The starting design is a 79-residue helical minibinder, and its target is a haloacid dehalogenase from Pseudonocardia.

Target sequence: MTGTLRGLILDVGGVLTDGPPVTDLPARSRAVGVRTALLTDASSVPPELAALVDVVRLGCDGPRKPHPEAFRAAAAALGVPIEQCVVVDDAEANVRGAREAGAVVVRHVDADATVLEVEILLDLHPERRGN

Starting binder sequence: SSEKNIKEIRKKAEDMSEYAEILAKQAKNPEELEKKLEKIRESISYYAESEEEKKLAEELFEEVKELLIKLFEEEMRKQ

The predicted pose of the binder on its target:
């Protein structure tokens, strides 16, 4: 029933590796009270990316994407119901799995398009995006 | 290609319609709804390049807009 989204779950490869403005999303989300996580099948993430978020979920931490339980587990680690999470991923299968889990999903194709959608969904304050 | 752009435009509009109840609840007054609608227009039209693609994006945006206004008005009546 709530219309408030309180979690942001980000893929690393093909998403955060695009750099700004995508890498600015965690701080912008935290500023409005949204908790943030990385969800990756990798066995590790660069420390500078891990430092951006509240929670890191690696491939060894549980079920892997695209299984819906991978996304539910990430939401549980955030302390946020999956239905109140936005999941950003570049793989169609992962987006489908996240949707099956009950998340709001954004399929990442282009950094600026992703930032615009996340701004809409999380009701973030608009900022200049390097015009 | 035109087929790719059209698919992305339709997908953006479908996503906004799917999440319309959440989006409508986020706006606290008509001014906030209007600002959100302008961002939604930008998202739906992001990949539109040709005049045909821009026309499609506007048509789909108008459908999303009508849905969001309806849902927003319903939310205001609950208060």
């Amino acid at each position: 029933m709530t219309g408030t989204l309180r979690g942001l779950i980000l893929d690393v490869g093909g998403v955060l590796t695009d750099g700004p403005p995508v890498t600015d999303l965690p701080a912008r989300s935290r500023a409005v009270g949204v908790r943030t996580a990385l969800l990756t099948d990798a066995s590790s993430v660069p420390p500078e990316l891990a430092a951006l978020v509240d929670v890191v979920r690696l491939g060894c931490d549980g079920p892997r994407k695209p299984h819906p339980e991978a996304f539910r587990a990430a939401a549980a680690a955030l302390g946020v119901p999956i239905e109140q999470c936005v999941v950003v991923d570049d793989a169609e299968a992962n987006v489908r799995g996240a949707r099956e889990a009950g998340a709001v999903v954004v399929r990442h194709v282009d950094a600026d398009a992703t930032v615009l959608e996340v701004e809409i969904l999380l009701d973030l304050h608009p900022e200049r995006r390097g015009n | 290609s035109s087929e790719k752009n059209i698919k992305e435009i339709r997908k953006k509009a479908e996503d906004m319609s799917e999440y319309a109840e959440i989006l409508a609840k986020q706006a606290k007054n008509p001014e906030e709804l209007e600002k959100k609608l302008e961002k939604i227009r930008e998202s739906i039209s992001y990949y539109a390049e040709s005049e045909e693609e821009k026309k499609l994006a506007e048509e789909l945006f108008e459908e999303v807009k009508e849905l969001l206004i309806k849902l927003f008005e319903e939310e205001m009546r609950k208060q």

All structures here are computed, and each effect on binding comes from calculation rather than experiment.

The binder lays two helices against the target. From the first, Met16, Tyr19, Ile22 and Leu23 cover a largely nonpolar patch that includes the target's Leu5, Val104, Ile120 and Leu121, with salt bridges to its Arg99 and Glu117 nearby. The second follows the target helix bearing Ala113, Leu116 and Ile120. We compare each variant with the reference, the best design so far. Substituted residues always belong to the binder.

We begin with phenylalanine in place of Tyr19 and alanine in place of Lys36. This variant is predicted to bind far worse. Phenylalanine still packs against the target's Val104 and Leu121, but has no hydroxyl to hydrogen-bond to the Val105 backbone. Alanine gives up the lysine's hydrogen bond to the target's Ile120 backbone and its salt bridge with Asp123. Either loss could matter.

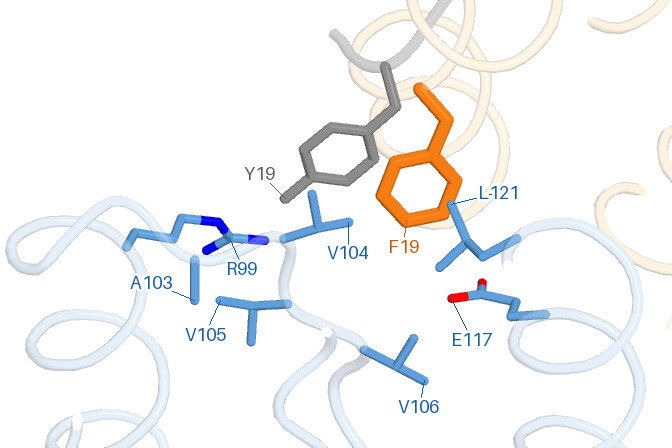
Phenylalanine in place of Tyr19 near the target's Val104, Val105 and Leu121, with the old side chain gray, the new one orange and target residues blue. Throughout, dashed lines are the polar contacts of just the one model drawn; the text goes by what most predictions agree on, which may be fewer bonds.

Consider asparagine in place of Tyr46, with leucine in place of Tyr47. The prediction is a large drop in binding. Tyr46 hydrogen-bonds to the target's Asp110 and lies against Asp112 and Ala113, while Tyr47 also rests on Ala113. Asparagine only grazes Ala113 and leucine finds no lasting contact, so this patch may need the reach of a ring.

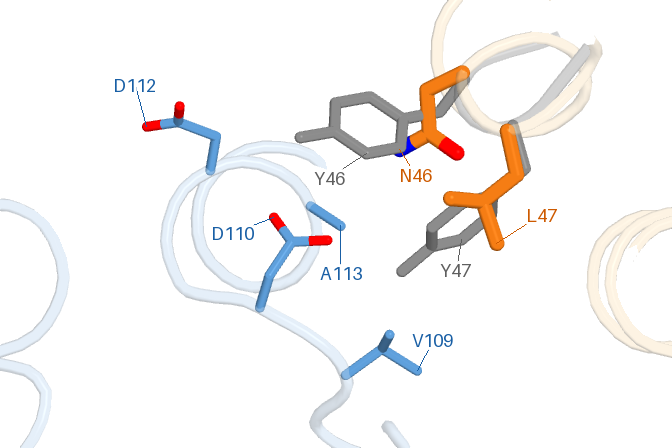
Asparagine and leucine in place of Tyr46 and Tyr47, beside the target's Asp110, Asp112 and Ala113.

The model suggests that alanine in place of Ser43 leaves affinity about where it was. Both small side chains pack against the target's Leu116, so the hydroxyl appears dispensable.

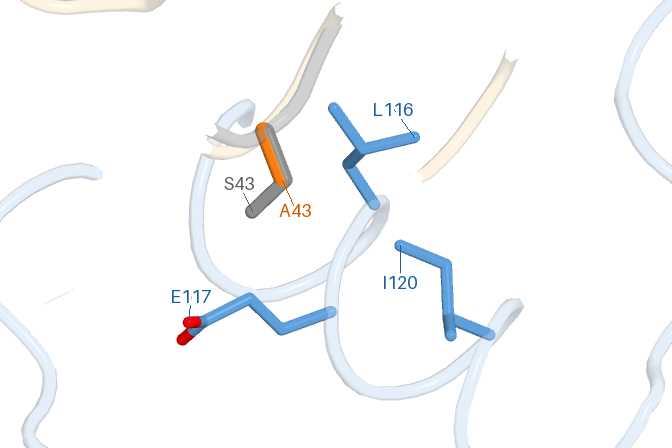
Alanine in place of Ser43, near the target's Leu116, Glu117 and Ile120.

With arginine in place of Ile40, computed binding is much weaker than the reference's. Arginine keeps contact with the target's Ile120 and adds a salt bridge to Glu117, but the binder's Met16 loses its packing against both. The new ion pair probably cannot repay the disruption of a nonpolar cluster.

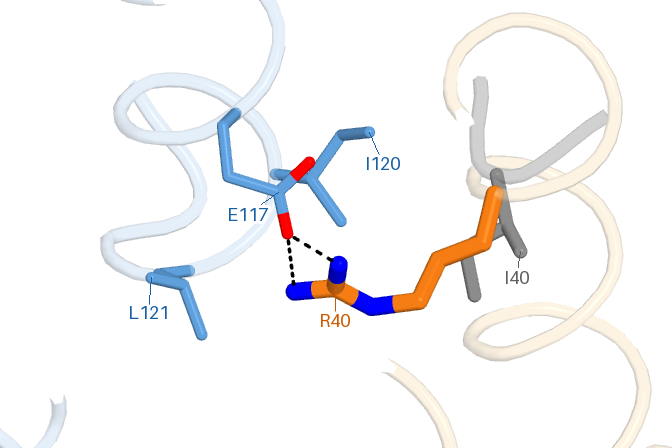
Arginine in place of Ile40, with the target's Glu117, Ile120 and Leu121.

The variant with leucine in place of Lys36 is predicted to bind worse. Leucine merely brushes the target's Ile120, and can make neither the backbone hydrogen bond nor the salt bridge to Asp123. Here the substitution stands alone, which suggests that the lysine's charged tip is useful.

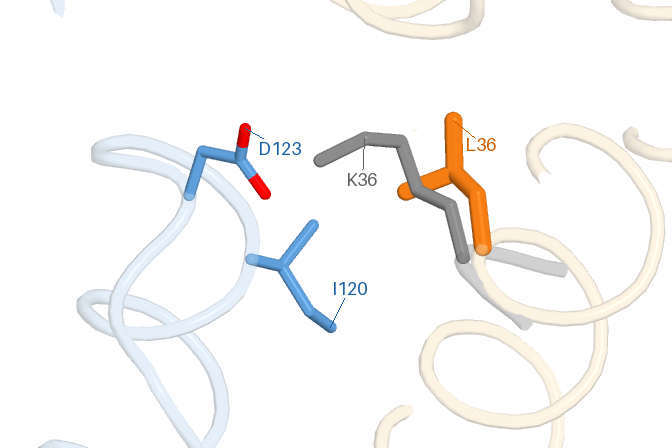
Leucine in place of Lys36, next to the target's Ile120 and Asp123.

Now take glutamate in place of Leu23. Predicted binding falls sharply. Leucine packs against the target's Ile120 and Leu121, whereas glutamate keeps only Ile120. A carboxylate is costly to strip of water, and these nonpolar neighbors likely offer little in return.

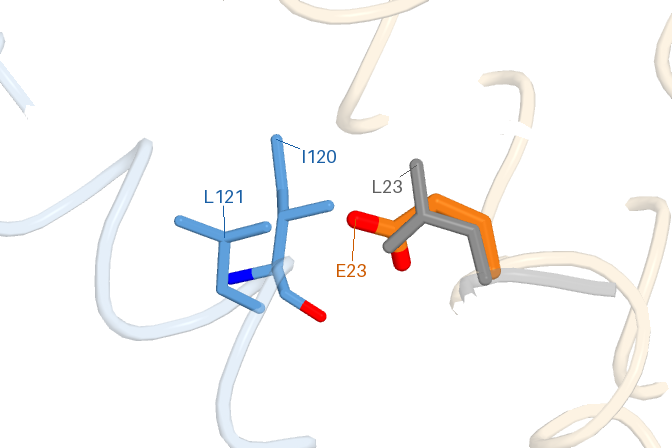
Glutamate in place of Leu23, beside the target's Ile120 and Leu121.

The model suggests that alanine in place of Lys39, together with aspartate in place of Tyr46, leaves affinity far lower. Lysine lies along the target's Leu116, Ile120 and Pro126 and pairs with Glu119; alanine retains only Ile120. Aspartate trades the tyrosine's packing and hydrogen bond for a negative charge near the target's Asp110. Lost packing and repulsion may both contribute.

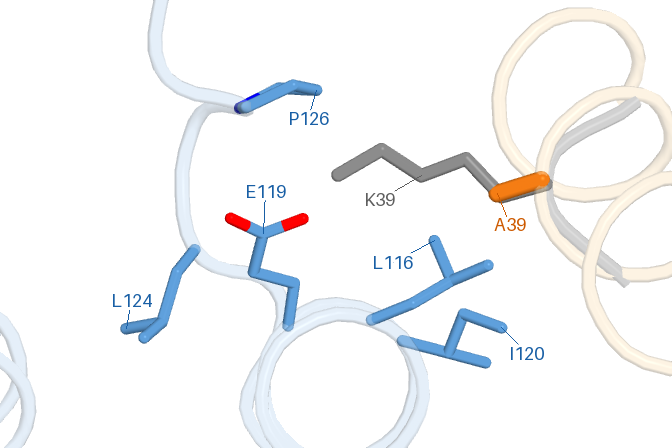
Alanine in place of Lys39, with the target's Leu116, Glu119, Ile120 and Pro126.

For aspartate in place of Ile22 and valine in place of Glu42, computed binding is greatly weakened. Isoleucine covers the target's Gly3 and Leu5, but aspartate hardly meets Gly3, and the binder's Tyr19 loses its hydrogen bond to the Val105 backbone. Valine packs better on the target's Leu116 than glutamate does, making aspartate the likelier cause, though it is not tested alone.

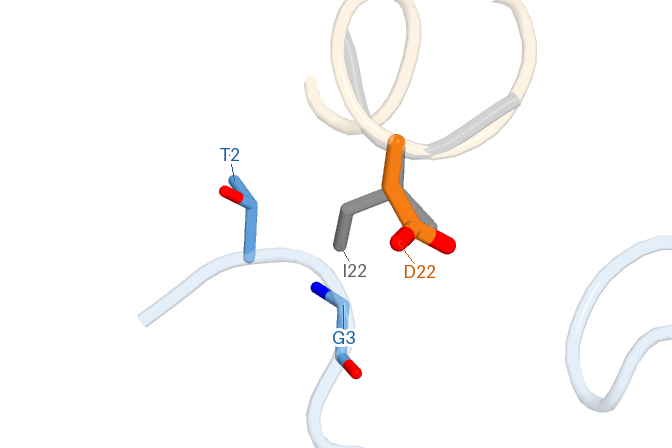
Aspartate in place of Ile22 near the target's Thr2 and Gly3, with the old binder overlaid on the new pose.

With glutamine in place of Lys12, the variant is predicted to bind better. A salt bridge to the target's Glu117 becomes a hydrogen bond. Elsewhere, the binder's Tyr46 gains a hydrogen bond to Asp112 and packing on Leu116. A neutral amide may serve Glu117 at a lower cost in shedding water, although the gain could also lie in those distant adjustments. Gln12 is carried forward in the new reference.

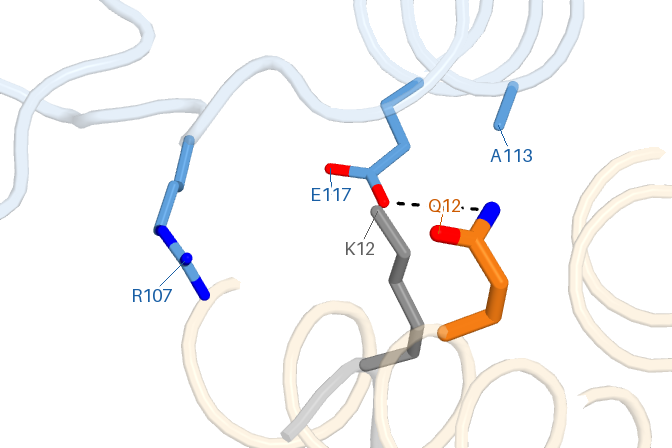
Glutamine in place of Lys12, with the target's Arg107, Ala113 and Glu117.

Consider tyrosine in place of Lys36, with isoleucine in place of Tyr46. The prediction is reduced binding. The new tyrosine only skims the target's Ile120 and Asp123, without the lysine's backbone hydrogen bond. Isoleucine packs on the target's Asp112 and Ala113, but loses the Leu116 contact and the hydrogen bond to Asp112. At both sites, bulk seems a poor substitute for a well-placed polar group.

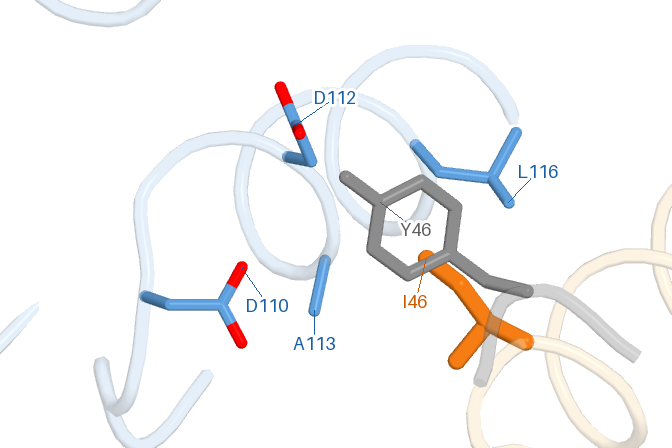
Isoleucine in place of Tyr46, near the target's Asp110, Asp112, Ala113 and Leu116.

The model suggests that valine in place of Glu18 leaves affinity roughly unchanged. The salt bridge to the target's Arg99 disappears, and valine makes no stable contact of its own. That pairing apparently contributes little, and the reference stands.

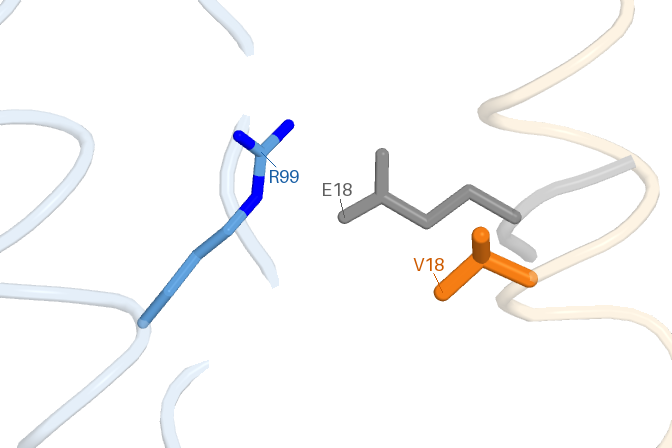
Valine in place of Glu18, near the target's Arg99.

With valine in place of Asp15 and proline in place of Lys25, computed binding is weakened. Valine removes a negative charge near the target's Glu117, but also most of the packing there. Proline loses the lysine's light touch on the target's Met1 and Gly3. Lacking a backbone NH, it may also strain the first helix.

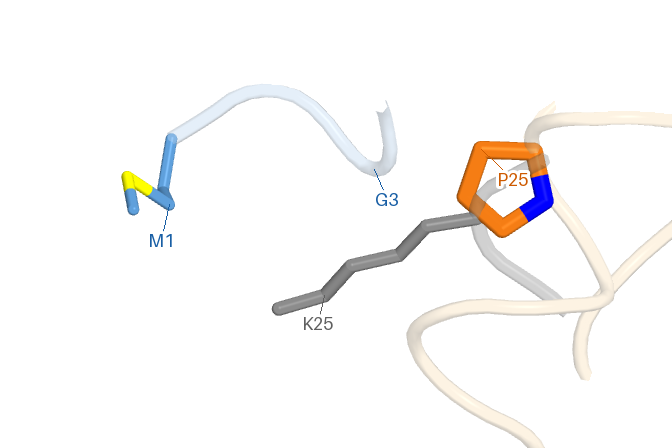
Proline in place of Lys25, near the target's Met1 and Gly3.

The variant with histidine in place of Asp15 is predicted to bind worse. Histidine keeps the packing on the target's Glu117 and replaces a like-charge approach with a hydrogen bond. That looks favorable, so these contacts do not account for the result.

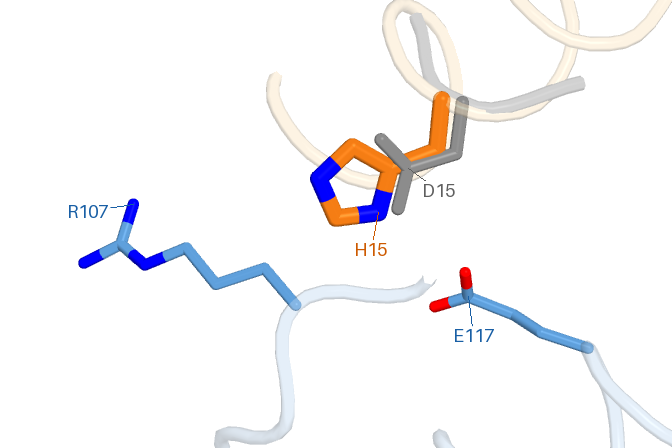
Histidine in place of Asp15, with the target's Arg107 and Glu117.

Now take arginine in place of Lys4 and lysine in place of Glu49. Predicted binding improves. Neither position holds a steady contact with the target before or after, though the binder's Lys11 gains packing on the target's Arg107. A more positive binder might suit this acidic surface, but the contacts offer no clear explanation, and neither substitution can be credited alone. Both join Gln12 in the reference.

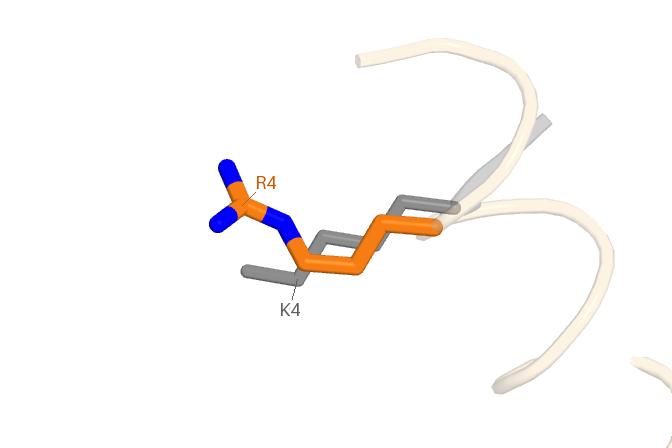
Arginine in place of Lys4, with no target residue close enough to draw.

The model suggests that alanine in place of Ser43, with phenylalanine in place of Tyr47, leaves affinity about the same. Position 43 touches the target only lightly either way. Phenylalanine loses the hydrogen bond to the target's Asp110 but still packs on Asp110 and Ala113, so the ring seems to matter more than its hydroxyl. The reference is kept.

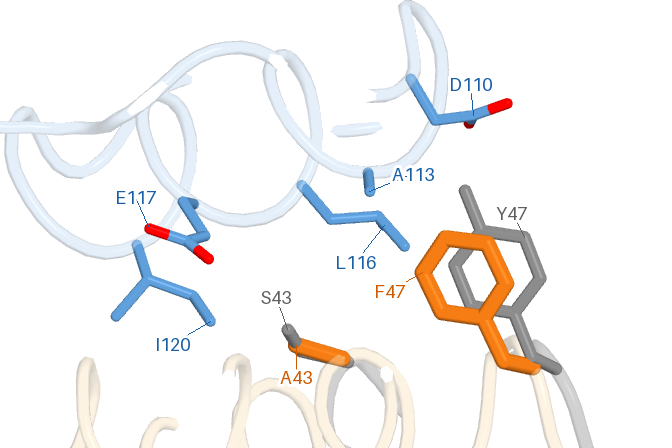
Phenylalanine in place of Tyr47 and alanine in place of Ser43, with the target's Asp110, Ala113, Leu116 and Ile120.

For valine in place of Glu18 and proline in place of Lys25, computed binding is weaker than the reference's. The salt bridge to the target's Arg99 goes again. Proline packs on the target's Thr2 and Gly3 but loses the hydrogen bond to the Met1 backbone, and the binder's Lys11 loses its salt bridge with Glu117. Since Val18 alone is neutral in an earlier reference, proline is the likelier cause.

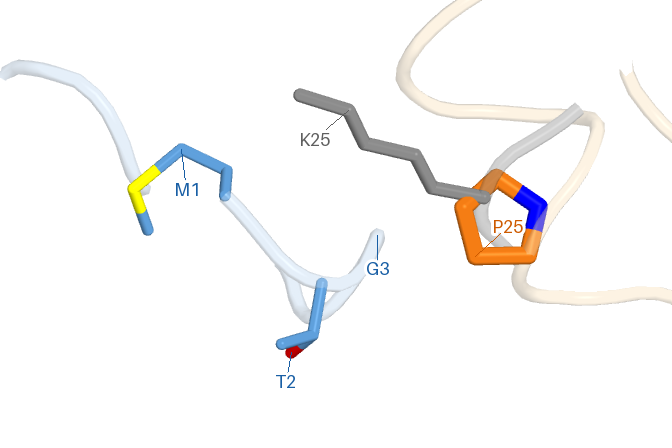
Proline in place of Lys25, beside the target's Met1, Thr2 and Gly3.

The best design overall carries Arg4, Gln12 and Lys49. It is predicted to bind better than the starting design, with a confidently modelled interface.

Final binder sequence: SSERNIKEIRKQAEDMSEYAEILAKQAKNPEELEKKLEKIRESISYYAKSEEEKKLAEELFEEVKELLIKLFEEEMRKQ

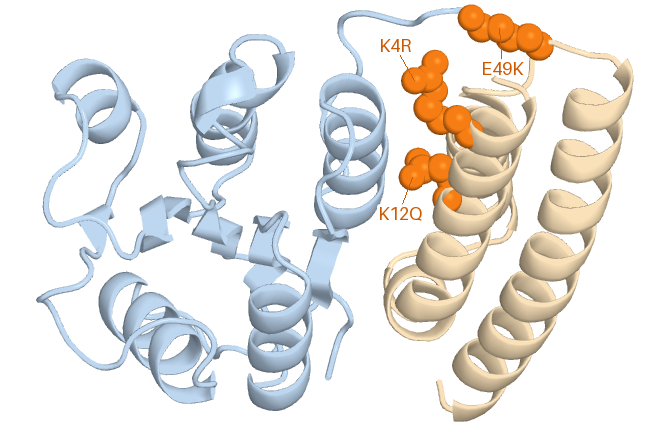
The final complex, with the target pale blue, the binder pale orange and the substituted side chains Arg4, Gln12 and Lys49 as orange spheres.

For this target, the predictions favor nonpolar side chains at binder positions 16, 22, 23 and 40, covering the target's Leu5, Ile120 and Leu121. Charge is best avoided at 23 and 40, and probably at 22, even when it offers a salt bridge.

Around that core, they favor glutamine at 12 facing the target's Glu117, aspartate over histidine at 15, and lysine at 36, although that lysine's contacts vary between models. Evidence from paired substitutions supports keeping Tyr19 for the target's Val105 backbone, Lys39 along its Ile120, Tyr46 by its Asp112 and an aromatic ring at 47 over its Ala113. Arg4 and Lys49 are favored together, away from the contact surface. Position 18 tolerates valine and position 43 alanine, while proline at 25, within the first helix, is best avoided.